# Fitting a minibinder to a lipocalin-like domain

The surface this binder covers is a sheet of strands bearing leucine, isoleucine and tryptophan side chains, together with a helix near the target's N terminus and a polar loop near its C terminus. The target is a lipocalin-like domain-containing protein from an Acidobacteriota bacterium, and the binder is a helical miniprotein of 87 residues.

Target sequence: MRKYVFGACLVLAASAFGQGARSADPIFGRWMMDQTRSVNNRNGDHAKFPTQHVRILAPEAGGVRNTLADSPTSSPTYSYAAPFDGKDHPDSRTPGKDQTLAHWHLAPDLIVRLQKTDGKASEWVIYTVSSDGKTFTSISWAPSKPDLQDVQVFTRGN

Starting binder: MSEEIEFTPEQEELYELFVILFAAVATGNKELGEKVIEQMKKYGLKHFEDILKPFHGRQRRILEAIIEQFEKNDGKFNFEALIEVMR

In silico complex, binder last:
């Protein structure tokens, strides 16, 4: 039996929605963290965010450029580009490590990301935008502990 | 760093489908959710029960609710009920 059900479903879903990067998609924007609604529970400690993180999602080459900074005035913690093709691509944030990212643009308001480490799933991420286009939410977890989630909530900025 | 769980190929497929379903429920995307549920029907109720082991907490409760719907409603999907469980 092939593991194609997930890949085939996501590939078909991306194809059916015509989901290359589009500048009008509501998920693209400059997003300012709402620290009061954000909690990193990956370690079970309900950690708060001491600064207002900034996330910028922009269309780039049939995919996304994803930029994160720890505050509005700091240099980016990271910036990477990745296509919405559901395929494993080397994670440019971790050169020299066997880590890959795959992205699916399942709807104008929904991106799913899978990180693999040494060929095994190590982190899932869901990016969503509210129906009014003003709230962005990132939910991430490790496959072995899906109830221990990092939940980051952002509002649209300039 | 992540902890690894040894998955069977069927558990991996169902875990992936469940992630998409969780995303569909979280965003209120009924169309995507129904497409995913239709794919999950290939696996029969036994296969759904096989994937419960790695899930805990909220995600486990959603998966248990899906199984219950398949048992009670011949696989018909009540999306609003799943949203309520997610709360």
């Amino acid at each position: 039996m092939r593991k194609y059900v997930f890949g085939a479903c996501l590939v078909l879903a991306a194809s059916a929605f015509g989901q290359g990067a589009r500048s009008a998609d509501p998920i693209f924007g400059r997003w300012m963290m709402d620290q009061t609604r954000s909690v990193n529970n990956r370690n079970g400690d309900h950690a708060k965010f001491p600064t207002q993180h900034v996330r910028i999602l922009a269309p780039e080459a049939g995919g996304v450029r994803n930029t994160l900074a720890d505050s509005p005035t700091s240099s980016p913690t990271y910036s990477y580009a990745a296509p919405f093709d559901g395929k494993d691509h080397p994670d440019s944030r971790t050169p020299g490590k066997d880590q890959t990212l795959a992205h699916w643009h399942l709807a104008p308001d929904l991106i799913v990301r899978l990180q693999k480490t040494d060929g095994k799933a190590s982190e899932w991420v869901i990016y969503t935008v509210s129906s009014d286009g003003k709230t962005f939410t990132s939910i991430s977890w490790a496959p072995s502990k899906p109830d221990l989630q990092d939940v980051q909530v952002f509002t649209r900025g300039n | 760093m992540s902890e690894e769980i040894e998955f069977t190929p069927e558990q991996e497929e169902l875990y992936e489908l469940f992630v998409i379903l969780f995303a569909a429920v979280a965003t209120g995307n009924k169309e995507l959710g129904e497409k995913v549920i239709e794919q999950m029907k290939k696996y029969g109720l036994k296969h759904f029960e096989d994937i419960l082991k790695p899930f805990h907490g909220r995600q486990r409760r959603i998966l248990e609710a899906i199984i219950e719907q398949f048992e009670k409603n011949d696989g018909k999907f009540n999306f609003e009920a799943l949203i309520e469980v997610m709360r």

All structures and binding outcomes here are computer predictions, not measurements. Each design makes one or more swaps in the reference, meaning the best binder so far. Swaps are always in the binder, and residues numbered above 100 always belong to the target.

## The N-terminal loop

The first design makes E3→D. Binder E3 forms a salt bridge with target K145 and hydrogen-bonds to S144 through its backbone. On a quick computed look, the swap seems to help binding, and it enters the reference.

D3 only grazes S144, and the salt bridge is gone. Binder L17 and Q59 also lose touch with target V5 and P146. These losses do not explain the gain.

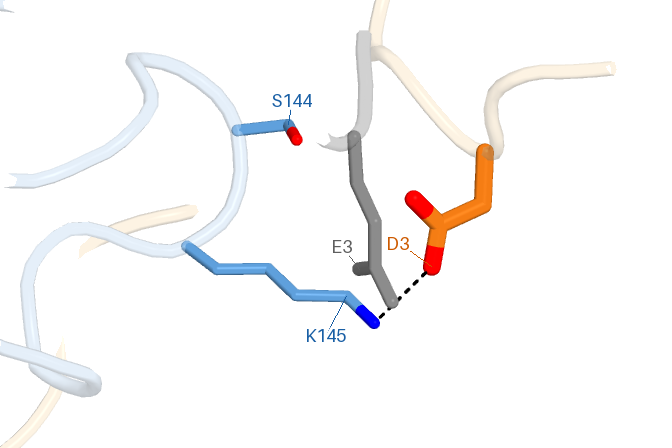
E3→D near target S144 and K145, with the old binder laid onto the new pose; the old side chain is gray, the new one orange and target residues blue. Each close-up shows one of several predicted models, with close polar atoms joined by dashes; the discussion ignores those that don't recur across predictions.

## Helix 1 and the sheet

Next comes F22→Y + T27→R. Binder F22 rests on target I126, and T27 on L110 and T128. When the pair is introduced, the predicted complex is tighter, so both swaps are kept.

Y22 still rests on I126. R27 forms a salt bridge with target D109, hydrogen-bonds to the V129 backbone and lies against T128 and S130. A long, positive side chain plausibly suits this acidic, polar edge, though the two swaps are not tested separately.

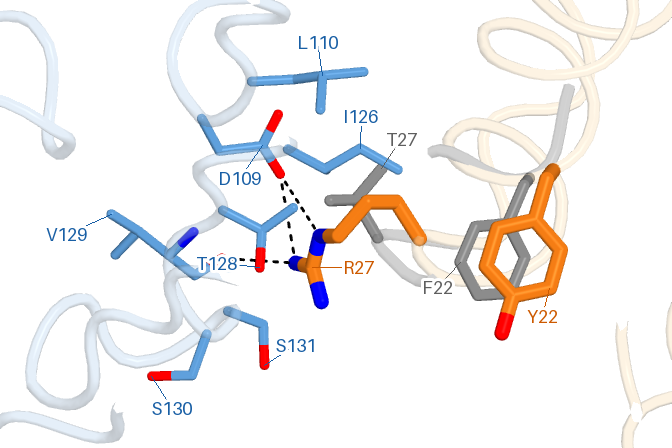
F22→Y + T27→R, with target D109, L110, I126 and T128 through S131.

In I20→M + H56→R, the old binder I20 touches target L106, while H56, in a loop, makes a backbone hydrogen bond to D147. Relative to the reference, the swaps make the modelled interaction stronger, and both carry forward.

The binder shifts its position. M20 reaches W104 as well as L106, and R56 lies against D147. Flexible methionine may fit the hydrophobic surface better than branched isoleucine, and arginine may like its acidic neighbour. Either could be responsible.

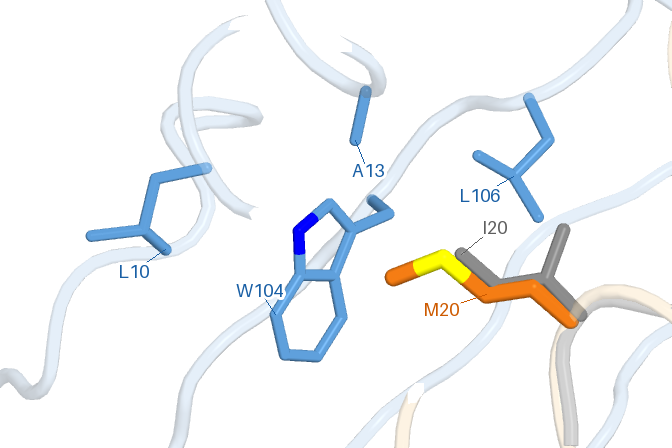
I20→M among target L10, A13, W104 and L106.

E16→D + E49→K shortens binder E16, which touches target W124, and reverses a charge on helix 3 that makes no lasting target contact. Placed in the reference, the pair leaves predicted binding about the same and is not adopted.

D16 still touches W124, and K49 finds no steady partner, consistent with an interface that has changed little.

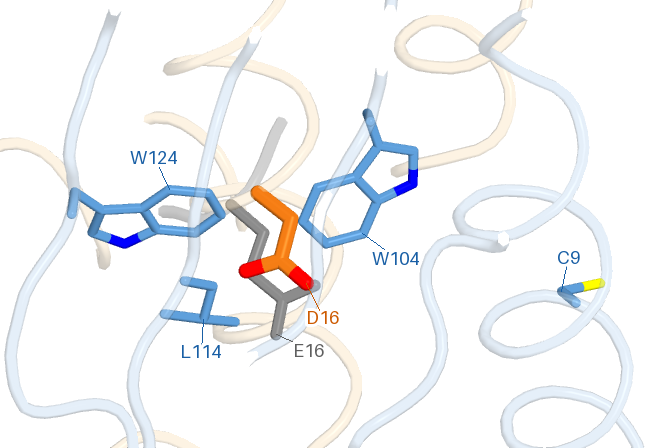
E16→D with target C9, W104, L114 and W124.

S2→P + Y15→E + P54→K spans three parts of the binder. S2 has no steady partner, and P54 on helix 3 touches target S144 and P146. Y15 lies against W124 and P143 and hydrogen-bonds to W141 and the P143 backbone. With these swaps, binding drops in the model, and the reference stands.

E15 touches and hydrogen-bonds to W124 but gives up W141 and P143, while K54 only brushes the target loop. Binder V19 loses I126, although new contacts appear elsewhere. Losing a ring that links sheet and loop is a plausible cost, but it is not isolated here.

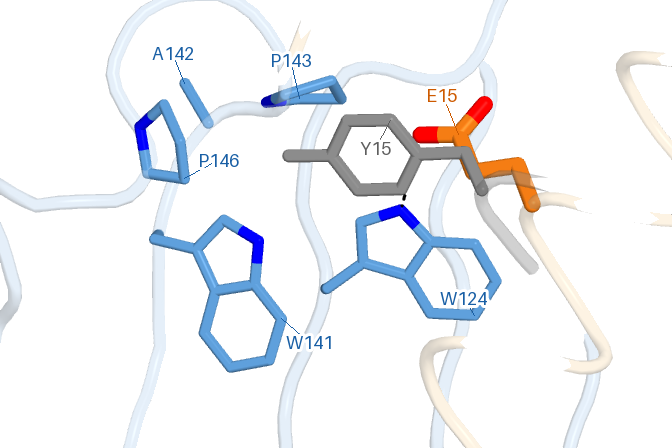
Y15→E with target W124, W141, A142, P143 and P146.

V19→E changes a binder valine nestled among target W124, I126 and W141. The predicted interaction suffers badly, and the swap is dropped.

No reliable bound arrangement emerges, so there are no new contacts to read. A carboxylate in this hydrophobic spot would probably have to shed water with no opposite charge to compensate.

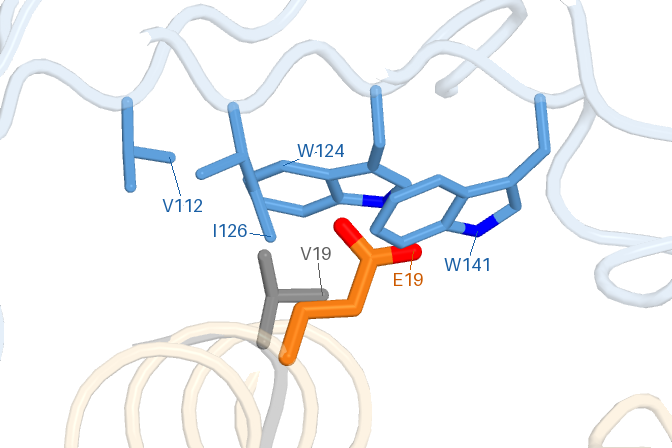
V19→E laid onto the earlier pose, with target V112, W124, I126 and W141.

M1→E + Y22→L + N29→W replaces binder M1, which has no steady contact, Y22, which rests on target I126, and N29, which skims A107. At first pass, the trio seems to hurt predicted binding severely, and it is set aside.

The binder cannot be placed with confidence. Removing the ring at 22 or adding bulk to the loop at 29 could be to blame, but the effects cannot be separated.

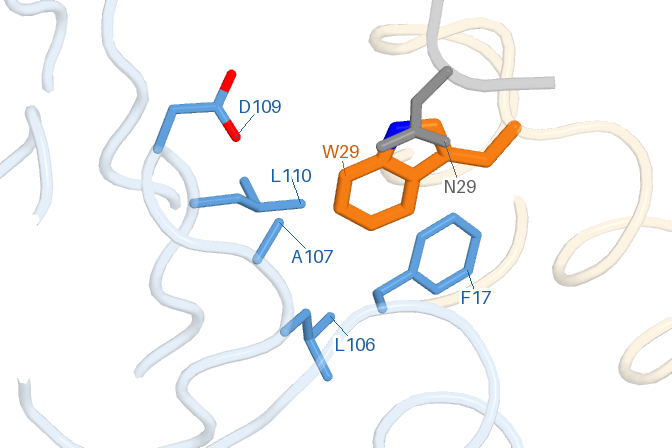
N29→W with target F17, L106, A107, D109 and L110.

A24→E alters a binder alanine in light contact with target L110. When glutamate is introduced, the complex is predicted to be far weaker, so alanine stays.

Again there is no dependable structure. A larger, charged side chain may be unwelcome beside the leucine or may disturb the binder's own packing. Light contact does not guarantee that a position is free to change.

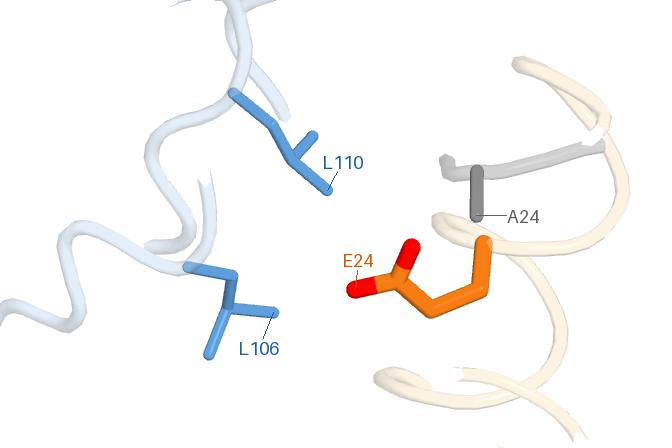
A24→E beside target L106 and L110.

A23→F enlarges the neighbouring binder alanine, which sits on target L110 and I126. Compared with the reference, it makes the computed interaction weaker and is not kept.

F23 retains both partners and adds V112, but the binder moves. Despite some new contacts elsewhere, binder V19 loses I126 and W141, and Y22 loses I126. The ring probably acts as a wedge where alanine lets the helix lie close.

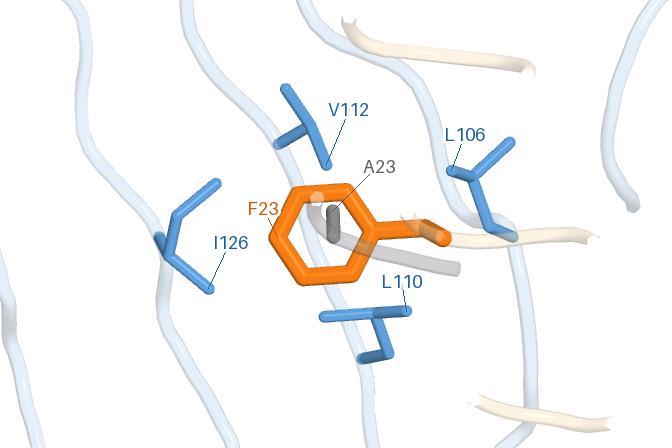
A23→F with target L106, L110, V112 and I126.

## The loop contacts and helix 2

T8→N + E16→D + P54→K involves binder T8, which has no steady contact, E16 on target W124, and P54 on S144 and P146. Swapped into the reference, the combination boosts predicted binding, and all three swaps are kept.

D16 touches target L10 as well as W124, while N8 and K54 have no lasting partners. Binder E4 now meets K145, I5 forms a backbone-to-backbone hydrogen bond with S144, and M20 gains V112. In exchange, binder Y15 loses W124 and its bond to P143, and V19 loses I126.

Better seating of the N-terminal loop may explain the gain. No single swap can take the credit, since E16→D also appears in a neutral design and P54→K in a weaker one.

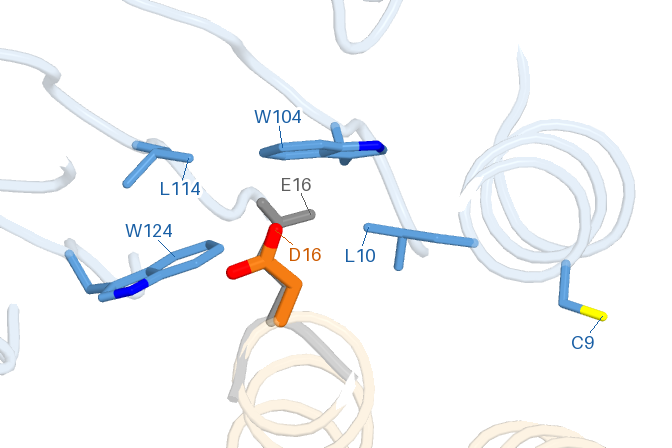
E16→D with target C9, L10, W104, L114 and W124.

I5→Q + L32→S makes two hydrophobic binder residues polar. I5 lies against target S144 and shares that backbone bond with it, while L32 on helix 2 touches target F17 and L106. With this pair, modelled binding falls steeply, and the reference is unchanged.

The binder shifts, Q5 lets go, and S32 only grazes the leucine's former partners. Binder E4 loses K145, and Y22 loses contacts it has in the reference with W141 and Q149. A few gains elsewhere apparently cannot compensate. Either hydrophobic side chain may help hold the binder in place.

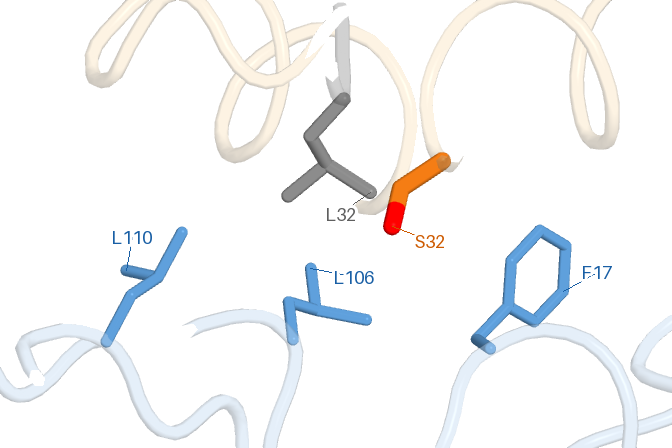
L32→S with target F17, L106 and L110.

E4→T changes only binder E4, which lies against target S144 and K145. The computed interaction suffers greatly, so glutamate remains.

T4 meets target K120 and S122 instead as the binder repositions. Binder D3 and I5 find new contacts, but the backbone bond between I5 and S144 breaks, M20 loses W124, and R27 loses L110. Glutamate's length and negative charge may keep the loop aligned beside K145, with effects across the interface.

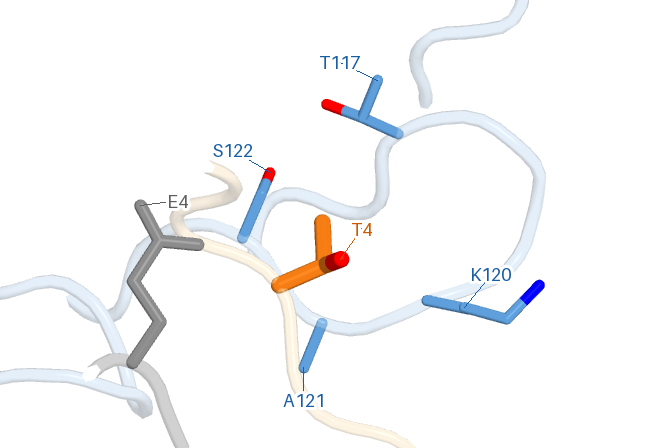
E4→T with target T117, K120, A121 and S122, the old binder laid onto the new pose.

## The aromatic contact on helix 1

Y22→R replaces a binder tyrosine that now lies on target I126 and W141 and hydrogen-bonds to Q149. A quick look at the prediction suggests that it hurts binding badly, and it is discarded.

No trustworthy placement results. Arginine can donate hydrogen bonds, but it probably cannot reproduce the ring's fit, and it brings charge to a largely hydrophobic patch.

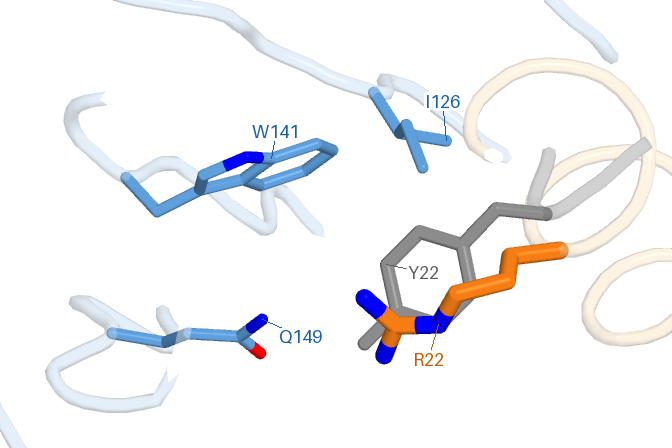
Y22→R laid onto the earlier pose, with target I126, W141 and Q149.

E4→K + Y22→F reverses the binder's charge beside target S144 and K145 and removes the hydroxyl from the tyrosine that bonds to Q149. When both are introduced, the expected complex is much weaker, and neither is kept.

The bound structure is uncertain. K4 may repel K145, and F22 cannot make a side-chain hydrogen bond. Since the earliest binders dock with F22, and E4→T alone is costly, this result does not establish that the hydroxyl is essential.

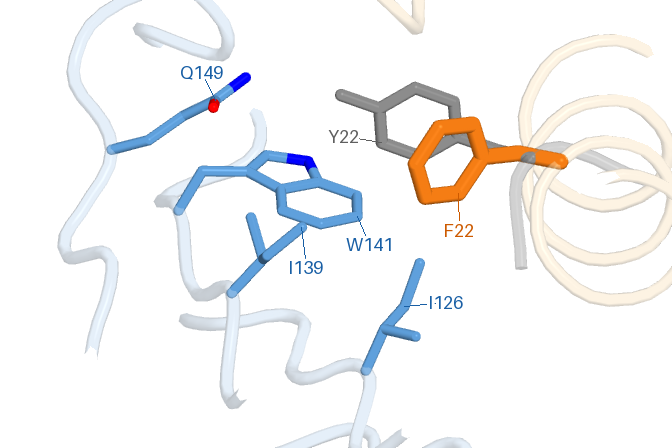
Y22→F with target I126, I139, W141 and Q149.

## Between the target's helix and its polar loop

I5→V + E13→K trims binder I5, the partner of target S144, and reverses the charge of binder E13, which skims target F6. Against the reference, the pair makes the predicted interaction far weaker and is left behind.

V5 keeps the backbone bond but no longer packs against S144, and K13 has no steady contact. The binder shifts, parting E4 from K145 and R56 from P146. Isoleucine's extra carbon may matter, although the charge reversal could equally be responsible.

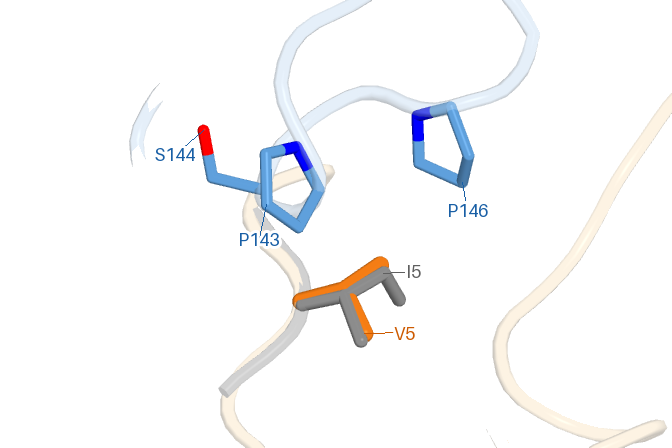
I5→V with target P143, S144 and P146.

D16→N + L17→P alters adjacent residues of binder helix 1. D16 touches target L10 and W124, while L17 lightly meets target F6 and L10. Put into the reference, the swaps sharply impair modelled binding and are rejected.

There is no convincing bound structure to inspect. Proline lacks the backbone NH needed for helical hydrogen bonding, so a distorted helix is a likely cause. Losing the charge at 16 may also contribute.

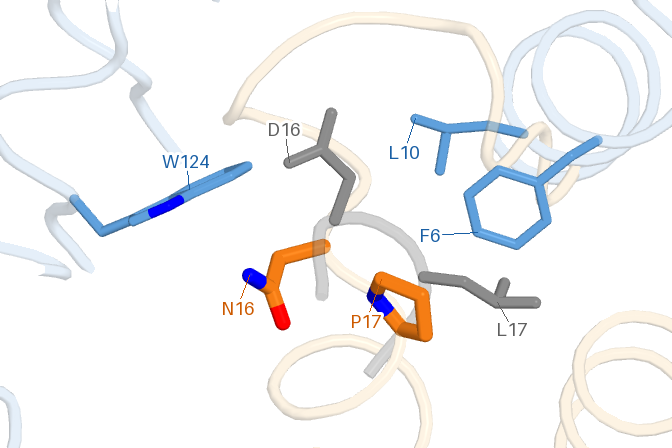
D16→N + L17→P laid onto the earlier pose, with target F6, L10 and W124.

I5→Y + K35→S + V36→A enlarges the binder residue on target S144 and shrinks two helix 2 residues that touch target F17. With these in place, binding drops steeply according to the model, and the reference holds.

The binder has no well-defined position on the target. Tyrosine may crowd the loop, the smaller residues may uncover target F17, or both.

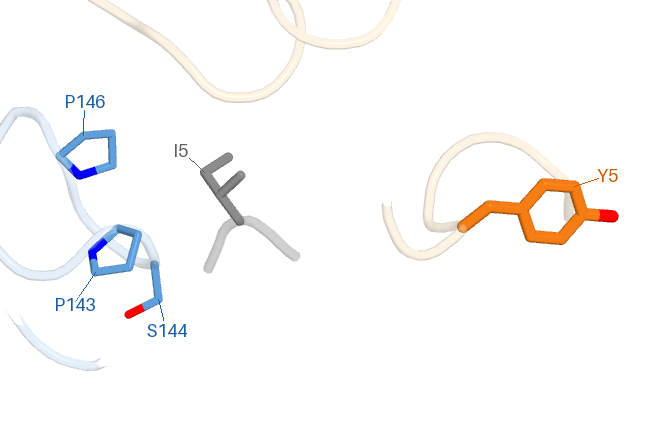
I5→Y laid onto the earlier pose, with target P143, S144 and P146.

## The whole interface

The best design carries E3→D + T8→N + E16→D + I20→M + F22→Y + T27→R + P54→K + H56→R. It is predicted to bind far better than the starting binder, and its interface is modelled with confidence.

Final binder: MSDEIEFNPEQEELYDLFVMLYAAVARGNKELGEKVIEQMKKYGLKHFEDILKKFRGRQRRILEAIIEQFEKNDGKFNFEALIEVMR

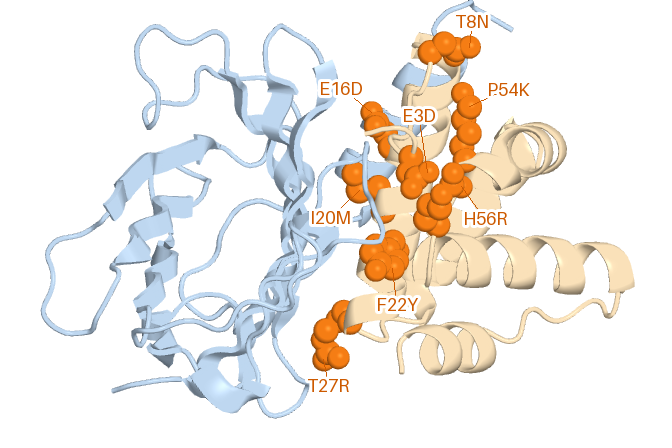
The final complex, with the target pale blue, the binder pale orange and side chains that differ from the start as orange spheres.

The predictions favor a binder whose helix 1 lays a close-fitting, uncharged face on the target's sheet. That means valine at 19 against W124 and W141, a flexible methionine at 20 across W104, L106 and V112, and small alanines at 23 and 24. Tyrosines at 15 and 22 combine packing with hydrogen bonds to target W141 and Q149, respectively.

Around that core, they favor arginines at binder positions 27 and 56 near target D109 and D147, and aspartate at 16, though each arrives alongside other swaps. The binder's N-terminal loop does best with glutamate at 4 beside K145 and isoleucine at 5 against S144. On helix 2, L32, K35 and V36 cover target F17.

Single swaps argue against negative charge at binder positions 19 and 24, a bulky ring at 23, arginine at 22 and threonine at 4. Combined swaps suggest, less firmly, avoiding proline within helix 1, replacement of I5 or Y15, and smaller side chains where helix 2 meets the target.